Biochemist: This site on the target, a lipoprotein, sets greasy side chains beside polar groups and exposed backbone. How does a binder cover the former without stranding the latter?

The target sequence is: MQLSLNPWVTSPAESIEEDTTDVHVPPAAVISTPLKGMVEPDTADRLASRTITGTAALWVVGSHGGAGESRTADLFNGARPTGHCWPVLQNGSKPRVLLVCRADMRGLTTAQSALTQWASGAAPAVELLGLAVLADAPGKTPKTLRDFTAIVGGGAPRLWTLPWVEAWRHGDSTTTPTAREYQRFITDVTALVTETNPSTNH

The starting 80-residue minibinder is: DLLEWYVRLQASEFRKMGGSPEAVRRYARRRYEAYKAVGIPLVEEDYEALLEILLLAARGSPDEEIERAIEKLLRRVRRR

Predicted structure:
Amino acid sequence: MQLSLNPWVTSPAESIEEDTTDVHVPPAAVISTPLKGMVEPDTADRLASRTITGTAALWVVGSHGGAGESRTADLFNGARPTGHCWPVLQNGSKPRVLLVCRADMRGLTTAQSALTQWASGAAPAVELLGLAVLADAPGKTPKTLRDFTAIVGGGAPRLWTLPWVEAWRHGDSTTTPTAREYQRFITDVTALVTETNPSTNH
Amino acid sequence: DLLEWYVRLQASEFRKMGGSPEAVRRYARRRYEAYKAVGIPLVEEDYEALLEILLLAARGSPDEEIERAIEKLLRRVRRR
């Protein structure tokens, strides 16, 4: 059993998820149905895993539906969205991942859950670059959401907070945002995905 | 109130997912620093209390033990 490795987690925990699995009964390693009687947050908040064919320099993972992963992927050469699932590459290589969410309480809560999943070793092995939080409305983000963003972002390797893009509300997908926060974000992530890690050359 | 919500969310997530003591310590340190950065008035003893909560949750301790640890942290902070 392997779980993802990251700078914060040194060993994987057992975690396997599939659409239909009825041939295995590991004691507590794989749970495909809800546990009854447990007093816990809804387990449906756990971000699913999906086997993916194909290649990308960067996989953009939404922590929830409508997080903006497709729009965000469009900012980067060779990036592909996964919807809201952790990618498991069929060739077994470790995908490079950027997690995204909207800047509202539900979005940040799902991002918190995904980051804890990754940090605890319960997510598949991925190289998580960080969390991008996209504004959910025009104007200044309220202090409560800014504070929660900072709290959630503490669980990620890096955090980018990105302002509202009015052109995207109007369906203009061809406009690259010029705001300083987006310029820094694009520069940072591009540098991360174009770097070859020399320590892993074999 | 907001601190309580954050801590309960984090504890609940680690209870579901587990985690090695070393992973939990790194996470707890970063989380403590994030709380301070948003103005929650924490001191070093509160870090140790937060760490205890998350370690108990990650190892699957009984709910009552986790709840007592949470209440201990909250009472300290609320008195300030």
């Amino acid at each position: 059993m392997q779980l993802s490795l990251n700078p914060w987690v040194t060993s994987p925990a057992e975690s396997i998820e599939e659409d239909t699995t009825d041939v295995h009964v590991p004691p507590a390693a794989v749970i495909s149905t809800p546990l009854k009687g447990m007093v816990e947050p809804d387990t449906a908040d756990r971000l699913a895993s999906r086997t993916i064919t194909g290649t990308a320099a960067l996989w953009v993972v939404g922590s929830h539906g409508g997080a903006g992963e497709s729009r965000t992927a469009d900012l980067f050469n060779g990036a592909r969205p996964t919807g809201h699932c952790w990618p498991v590459l069929q060739n077994g290589s470790k995908p490079r991942v950027l997690l995204v969410c909207r800047a509202d309480m539900r979005g940040l809560t799902t991002a918190q859950s995904a980051l804890t999943q990754w940090a605890s070793g319960a997510a598949p092995a991925v190289e998580l670059l960080g969390l991008a939080v996209l504004a959910d409305a025009p104007g200044k983000t309220p202090k409560t959401l800014r504070d929660f963003t900072a709290i959630v972002g503490g669980g990620a390797p890096r955090l980018w907070t990105l302002p509202w893009v009015e052109a995207w509300r109007h369906g203009d997908s061809t406009t690259t945002p010029t705001a300083r926060e987006y310029q820094r974000f694009i520069t940072d992530v591009t540098a991360l995905v174009t770097e070859t890690n020399p320590s892993t050359n074999h | 109130d907001l601190l309580e919500w954050y801590v309960r969310l984090q504890a609940s997530e680690f209870r579901k997912m587990g985690g090695s003591p070393e992973a939990v310590r790194r996470y707890a340190r970063r989380r403590y620093e994030a709380y301070k950065a948003v103005g929650i008035p924490l001191v070093e003893e509160d870090y140790e209390a937060l760490l205890e909560i998350l370690l108990l949750a990650a190892r699957g301790s009984p709910d009552e033990e986790i709840e007592r640890a949470i209440e201990k942290l909250l009472r300290r902070v609320r008195r300030r």

Structural biologist: All the structures and binding outcomes here are computed, not measured. The binder's first two helices face the target. Each mutant is compared with the parent, the best design so far.

Biochemist: What does Y6L+Y27P do?

Structural biologist: It ranks far worse, with no reliable placement. In the parent, Y6 rests against target F148 and I151, while Y27 hydrogen-bonds to target Q112 and T116. Leucine offers less surface, and proline removes the hydroxyl and may distort helix 2. Either could be responsible.

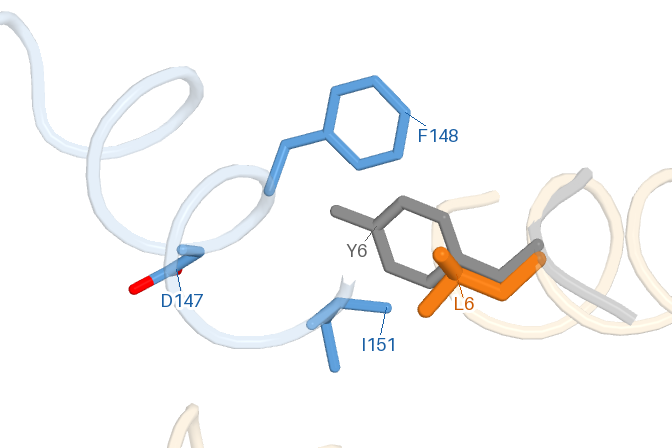
Y6L near target D147, F148 and I151, with the old side chain gray, the new one orange and target residues blue. Each close-up shows one of several predicted models, with close polar atoms joined by dashes; the discussion ignores those that don't recur across predictions.

Biochemist: And G19F+Y27H+R30L?

Structural biologist: Binding is predicted to weaken sharply, and the docking becomes uncertain. Histidine may not reach Y27's partners, and leucine cannot reproduce R30's hydrogen bonds to the target backbone at G154 and A156. Phenylalanine also adds bulk to a loop skimming target S120.

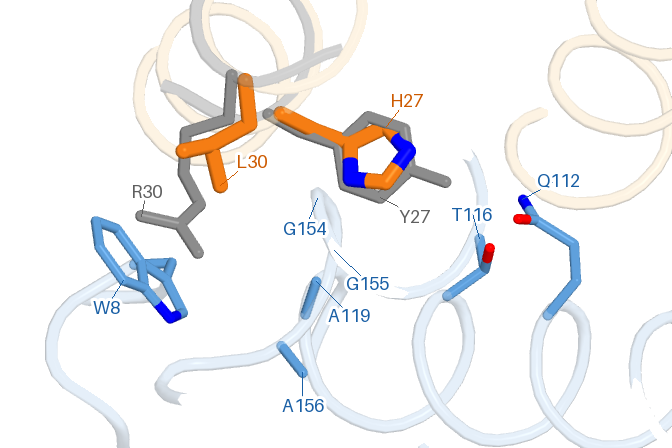
Y27H and R30L near target Q112, T116, G154 and A156.

Biochemist: What about E13D+R26I?

Structural biologist: That scores far above the parent and replaces it. The binder shifts, and D13 in helix 1 keeps glutamate's hydrogen bond to target S113 while adding one to Q112. The shorter acid may fit this polar patch better. I26 makes no lasting target contact, but I cannot separate the swaps' contributions.

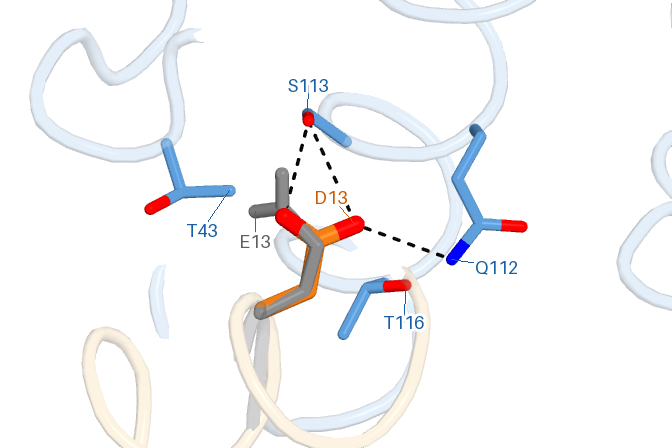
E13D beside target Q112, S113 and T116.

Biochemist: How does Q10F+S12T+A34G fare?

Structural biologist: It ranks far worse and has no convincing bound arrangement. Q10 and S12 only graze the target, so larger replacements could crowd it. Glycine removes the methyl that A34 sets against target I151 and may loosen helix 2.

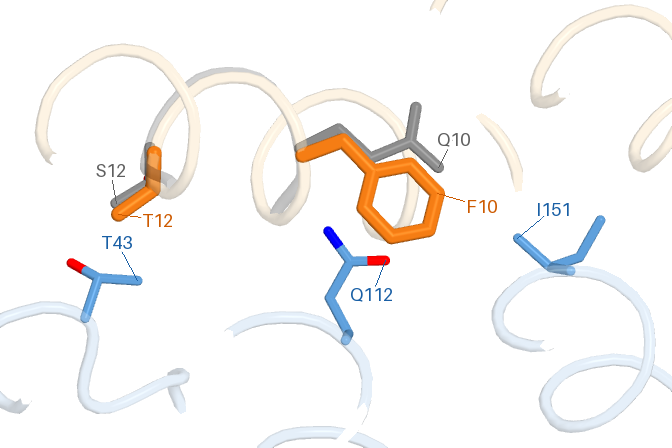
Q10F and S12T near target T43, Q112 and I151.

Biochemist: Suppose we take W5Y, in helix 1.

Structural biologist: It scores about level, so the parent stays. Tryptophan touches target M38, P41, M105 and F148, whereas tyrosine keeps only P41 and M105 as the binder shifts. The large indole appears dispensable.

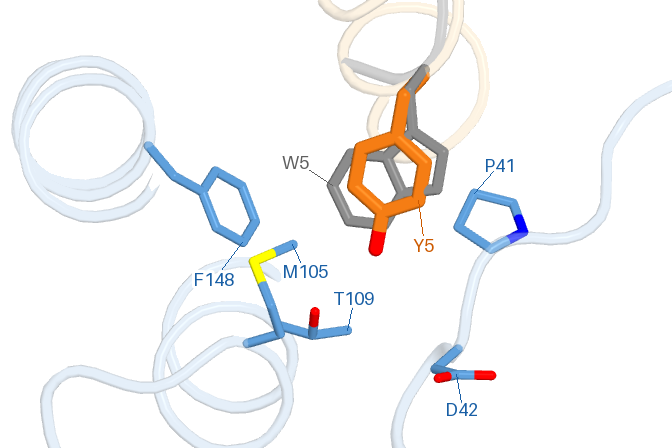
W5Y near target P41, M105 and F148.

Biochemist: And Y35H, in helix 2?

Structural biologist: That is expected to hurt badly. Y35 lies against target I151, and with histidine the binder finds no dependable position. A smaller, more polar ring probably covers this hydrocarbon side chain poorly.

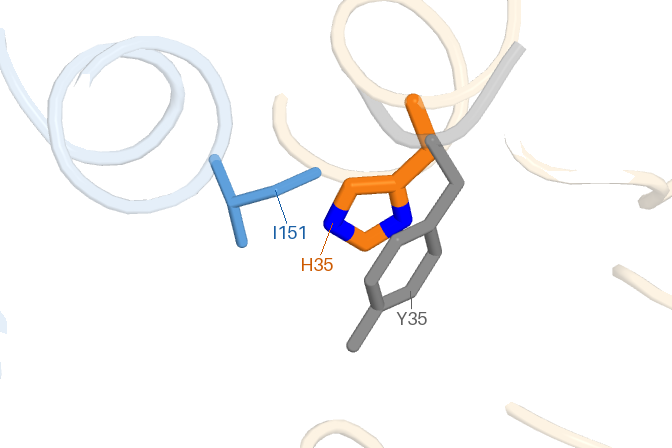
Y35H beside target I151.

Biochemist: What happens with K16R?

Structural biologist: It ranks worse. The binder's backbone still hydrogen-bonds to target R46, but the new arginine brings its positive charge close to that residue. Repulsion may explain the shift that costs binder M17 its contact with R46.

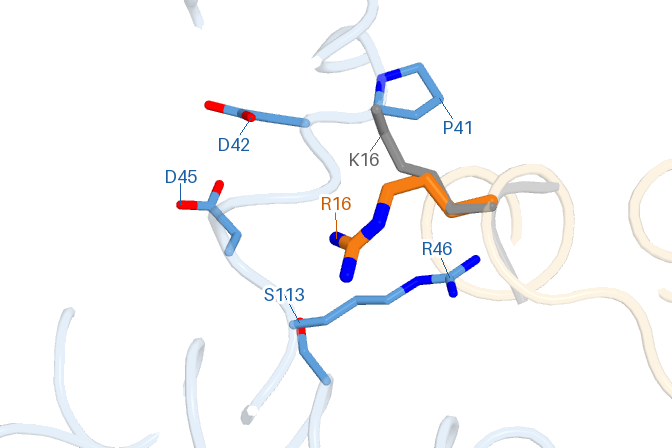
K16R near target D45, R46 and S113.

Biochemist: How about R30L+V38K?

Structural biologist: It scores far below the parent, without a trustworthy complex. R30's hydrogen bond to the target's A156 backbone is impossible for leucine. V38 sits against target D147 and I151, and although lysine might pair with the acid, it could suit the isoleucine poorly.

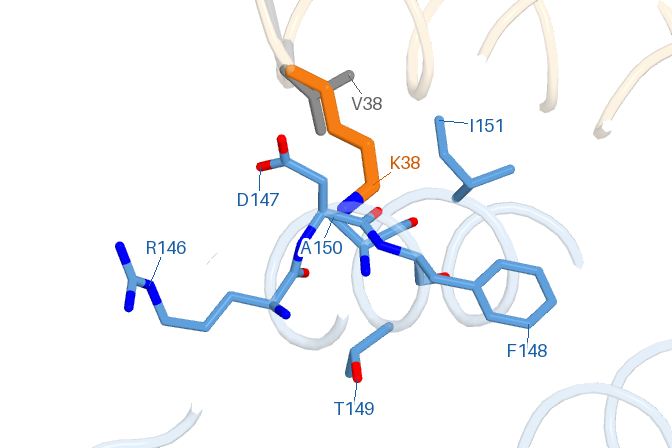
V38K near target D147 and I151.

Biochemist: And Q10S alone?

Structural biologist: Predicted binding weakens greatly. Glutamine just brushes target Q112 and I151, while serine actually gains a hydrogen bond to Q112. The binder moves, with L2 reaching target D147 and L9 leaving target P41, but these contacts don't explain so large a drop.

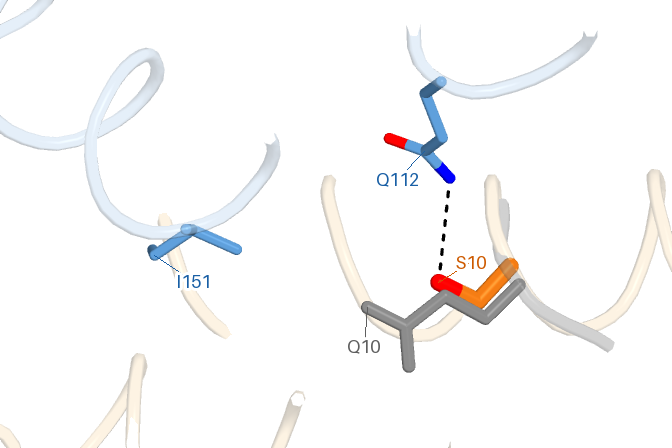
Q10S near target Q112 and I151.

Biochemist: What comes of W5F+S20P+E22S?

Structural biologist: This mutant ranks better and becomes the parent. F5 keeps tryptophan's contacts with target M105 and F148, natural partners for a nonpolar ring, and gives up M38 and P41. P20, which may stiffen the loop, grazes target S120, while S22 has no persistent contact. After the binder shifts, its K16 forms a salt bridge with target D45. No individual swap can take the credit.

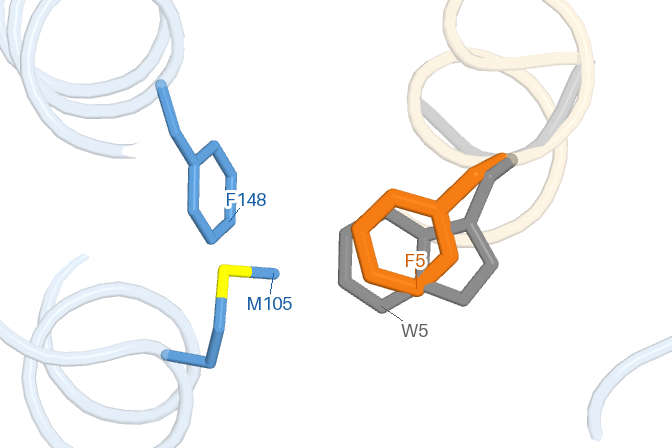
W5F beside target M105 and F148.

Biochemist: Next, M17E+V38R+E67I?

Structural biologist: Together they are expected to hurt severely, leaving the placement unresolved. Charges replace M17, which lies on target R46, T116 and Q117, and V38, which covers target D147 and I151. Burying either charge could be costly. E67 in helix 4 also touches target L35, further blurring the cause.

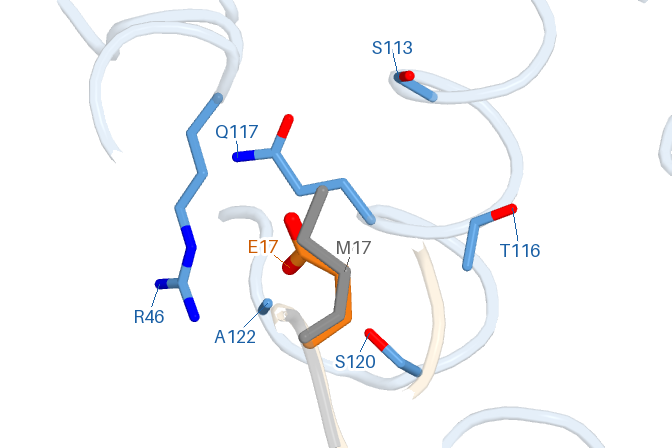
M17E near target R46, T116 and Q117.

Biochemist: What of Q10E+R30S+R31M?

Structural biologist: It ranks far worse, with no credible docking. Methionine cannot make R31's hydrogen bonds to target Q112 and the I151 backbone. Q10 and R30 make only glancing contact in this parent, but all three swaps make the binder more negative, which may also matter.

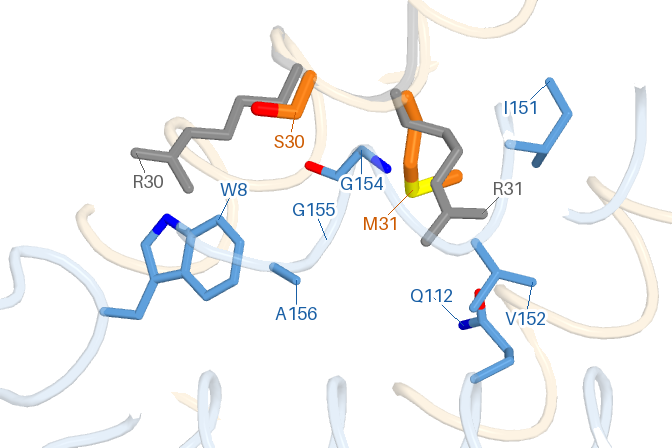
R31M and R30S near target Q112, I151, G154 and A156.

Biochemist: And G18N, in the loop after helix 1?

Structural biologist: That scores far below the parent. Glycine lightly meets target S120, asparagine holds no lasting contact, and binder K16 loses its salt bridge to target D45. The turn may need glycine's flexibility, since the contacts alone say little.

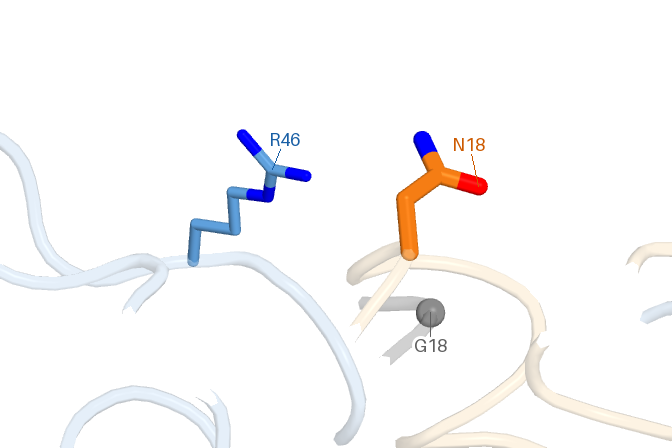
G18N with target R46.

Biochemist: What does M17F do?

Structural biologist: It is predicted to strengthen binding, and we carry it forward. The ring keeps methionine's contacts with target T116 and Q117, trading R46 for S113 and A122. Its broad face probably covers this stretch of helix better. The gain survives a shift that breaks the K16 salt bridge and the hydrogen bonds from binder D13 to target S113 and binder R31 to the target backbone.

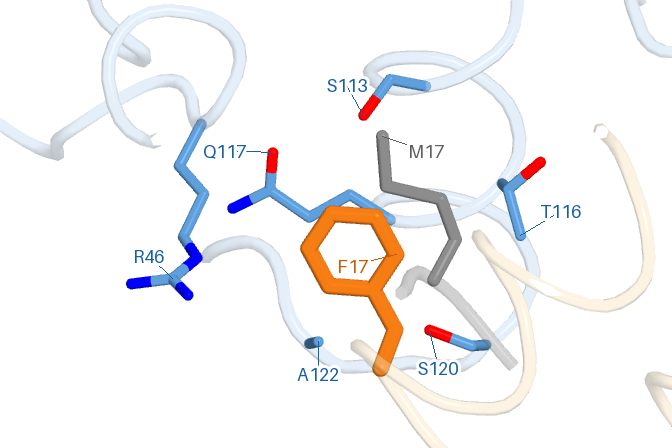
M17F among target S113, T116, Q117 and A122.

Biochemist: And R31Q, in helix 2?

Structural biologist: It scores above the parent and takes its place. Arginine hydrogen-bonds to target Q112 and leans on I151, whereas glutamine bonds to the I151 backbone. The binder resettles, losing some helix 1 contacts, but its Y27 now bonds to Q112 and its K16 to the target's D45 backbone. A shorter, neutral donor may simply fit more easily.

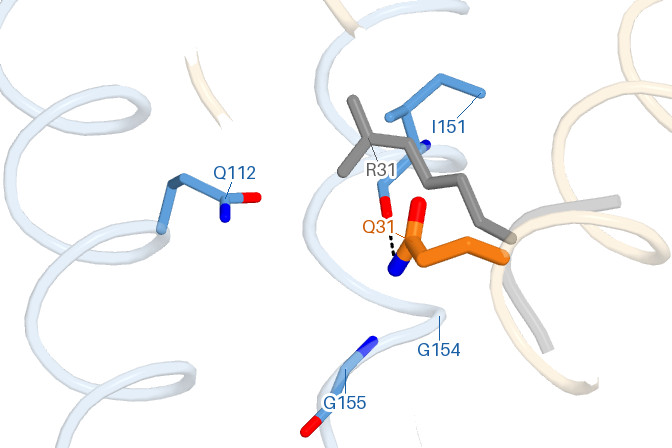
R31Q near target Q112 and I151.

Biochemist: How does K16R+G19N+A57E come out?

Structural biologist: It ranks far worse, and no firm binding position emerges. Arginine may disturb K16's hydrogen bonds to target S113 and the D45 backbone, in keeping with its earlier setback. However, N19 could strain the loop beside target S120, and E57 adds charge to helix 3, where alanine has no regular target contact.

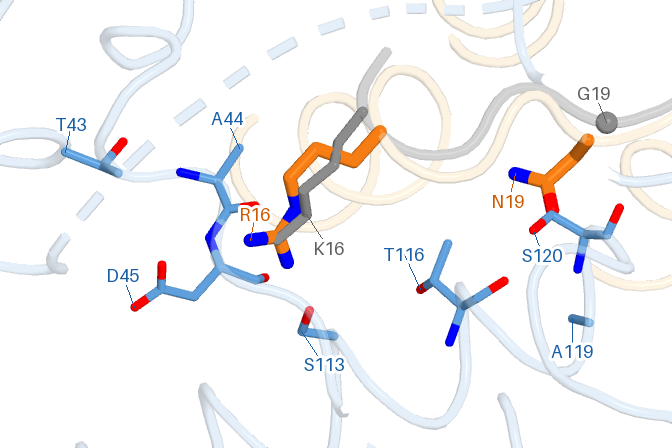
K16R and G19N near target D45, S113 and S120.

Biochemist: Which design is best overall?

Structural biologist: The one carrying W5F+E13D+M17F+S20P+E22S+R26I+R31Q. It ranks far better than the start, and its interface is predicted with confidence.

Its sequence is: DLLEFYVRLQASDFRKFGGPPSAVRIYARRQYEAYKAVGIPLVEEDYEALLEILLLAARGSPDEEIERAIEKLLRRVRRR

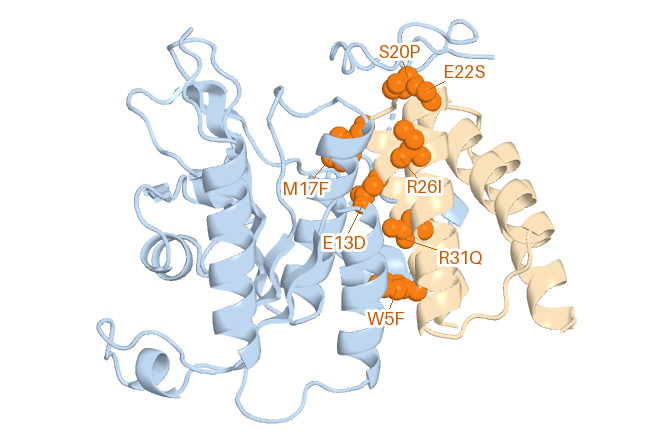
The final complex, with the target pale blue, the binder pale orange and side chains that differ from the start as orange spheres.

Biochemist: So what does this target want from a binder?

Structural biologist: The predictions favor nonpolar cover for target M105, F148 and I151, supplied by binder F5, Y6, L9, A34, Y35 and V38. Along the target helix bearing T116, they favor aromatic rings at binder positions 14 and 17.

For polar partners, the favored design uses a short acid at 13 and tyrosine at 27 to meet target Q112. Donors at binder positions 16, 30 and 31, namely lysine, arginine and glutamine, meet the exposed target backbone.

The clearest swaps to avoid are Y35H, Q10S, G18N and K16R. Charges at binder positions 17 or 38 and replacements for binder Y27 or R30 also look risky, though those appear only in combinations.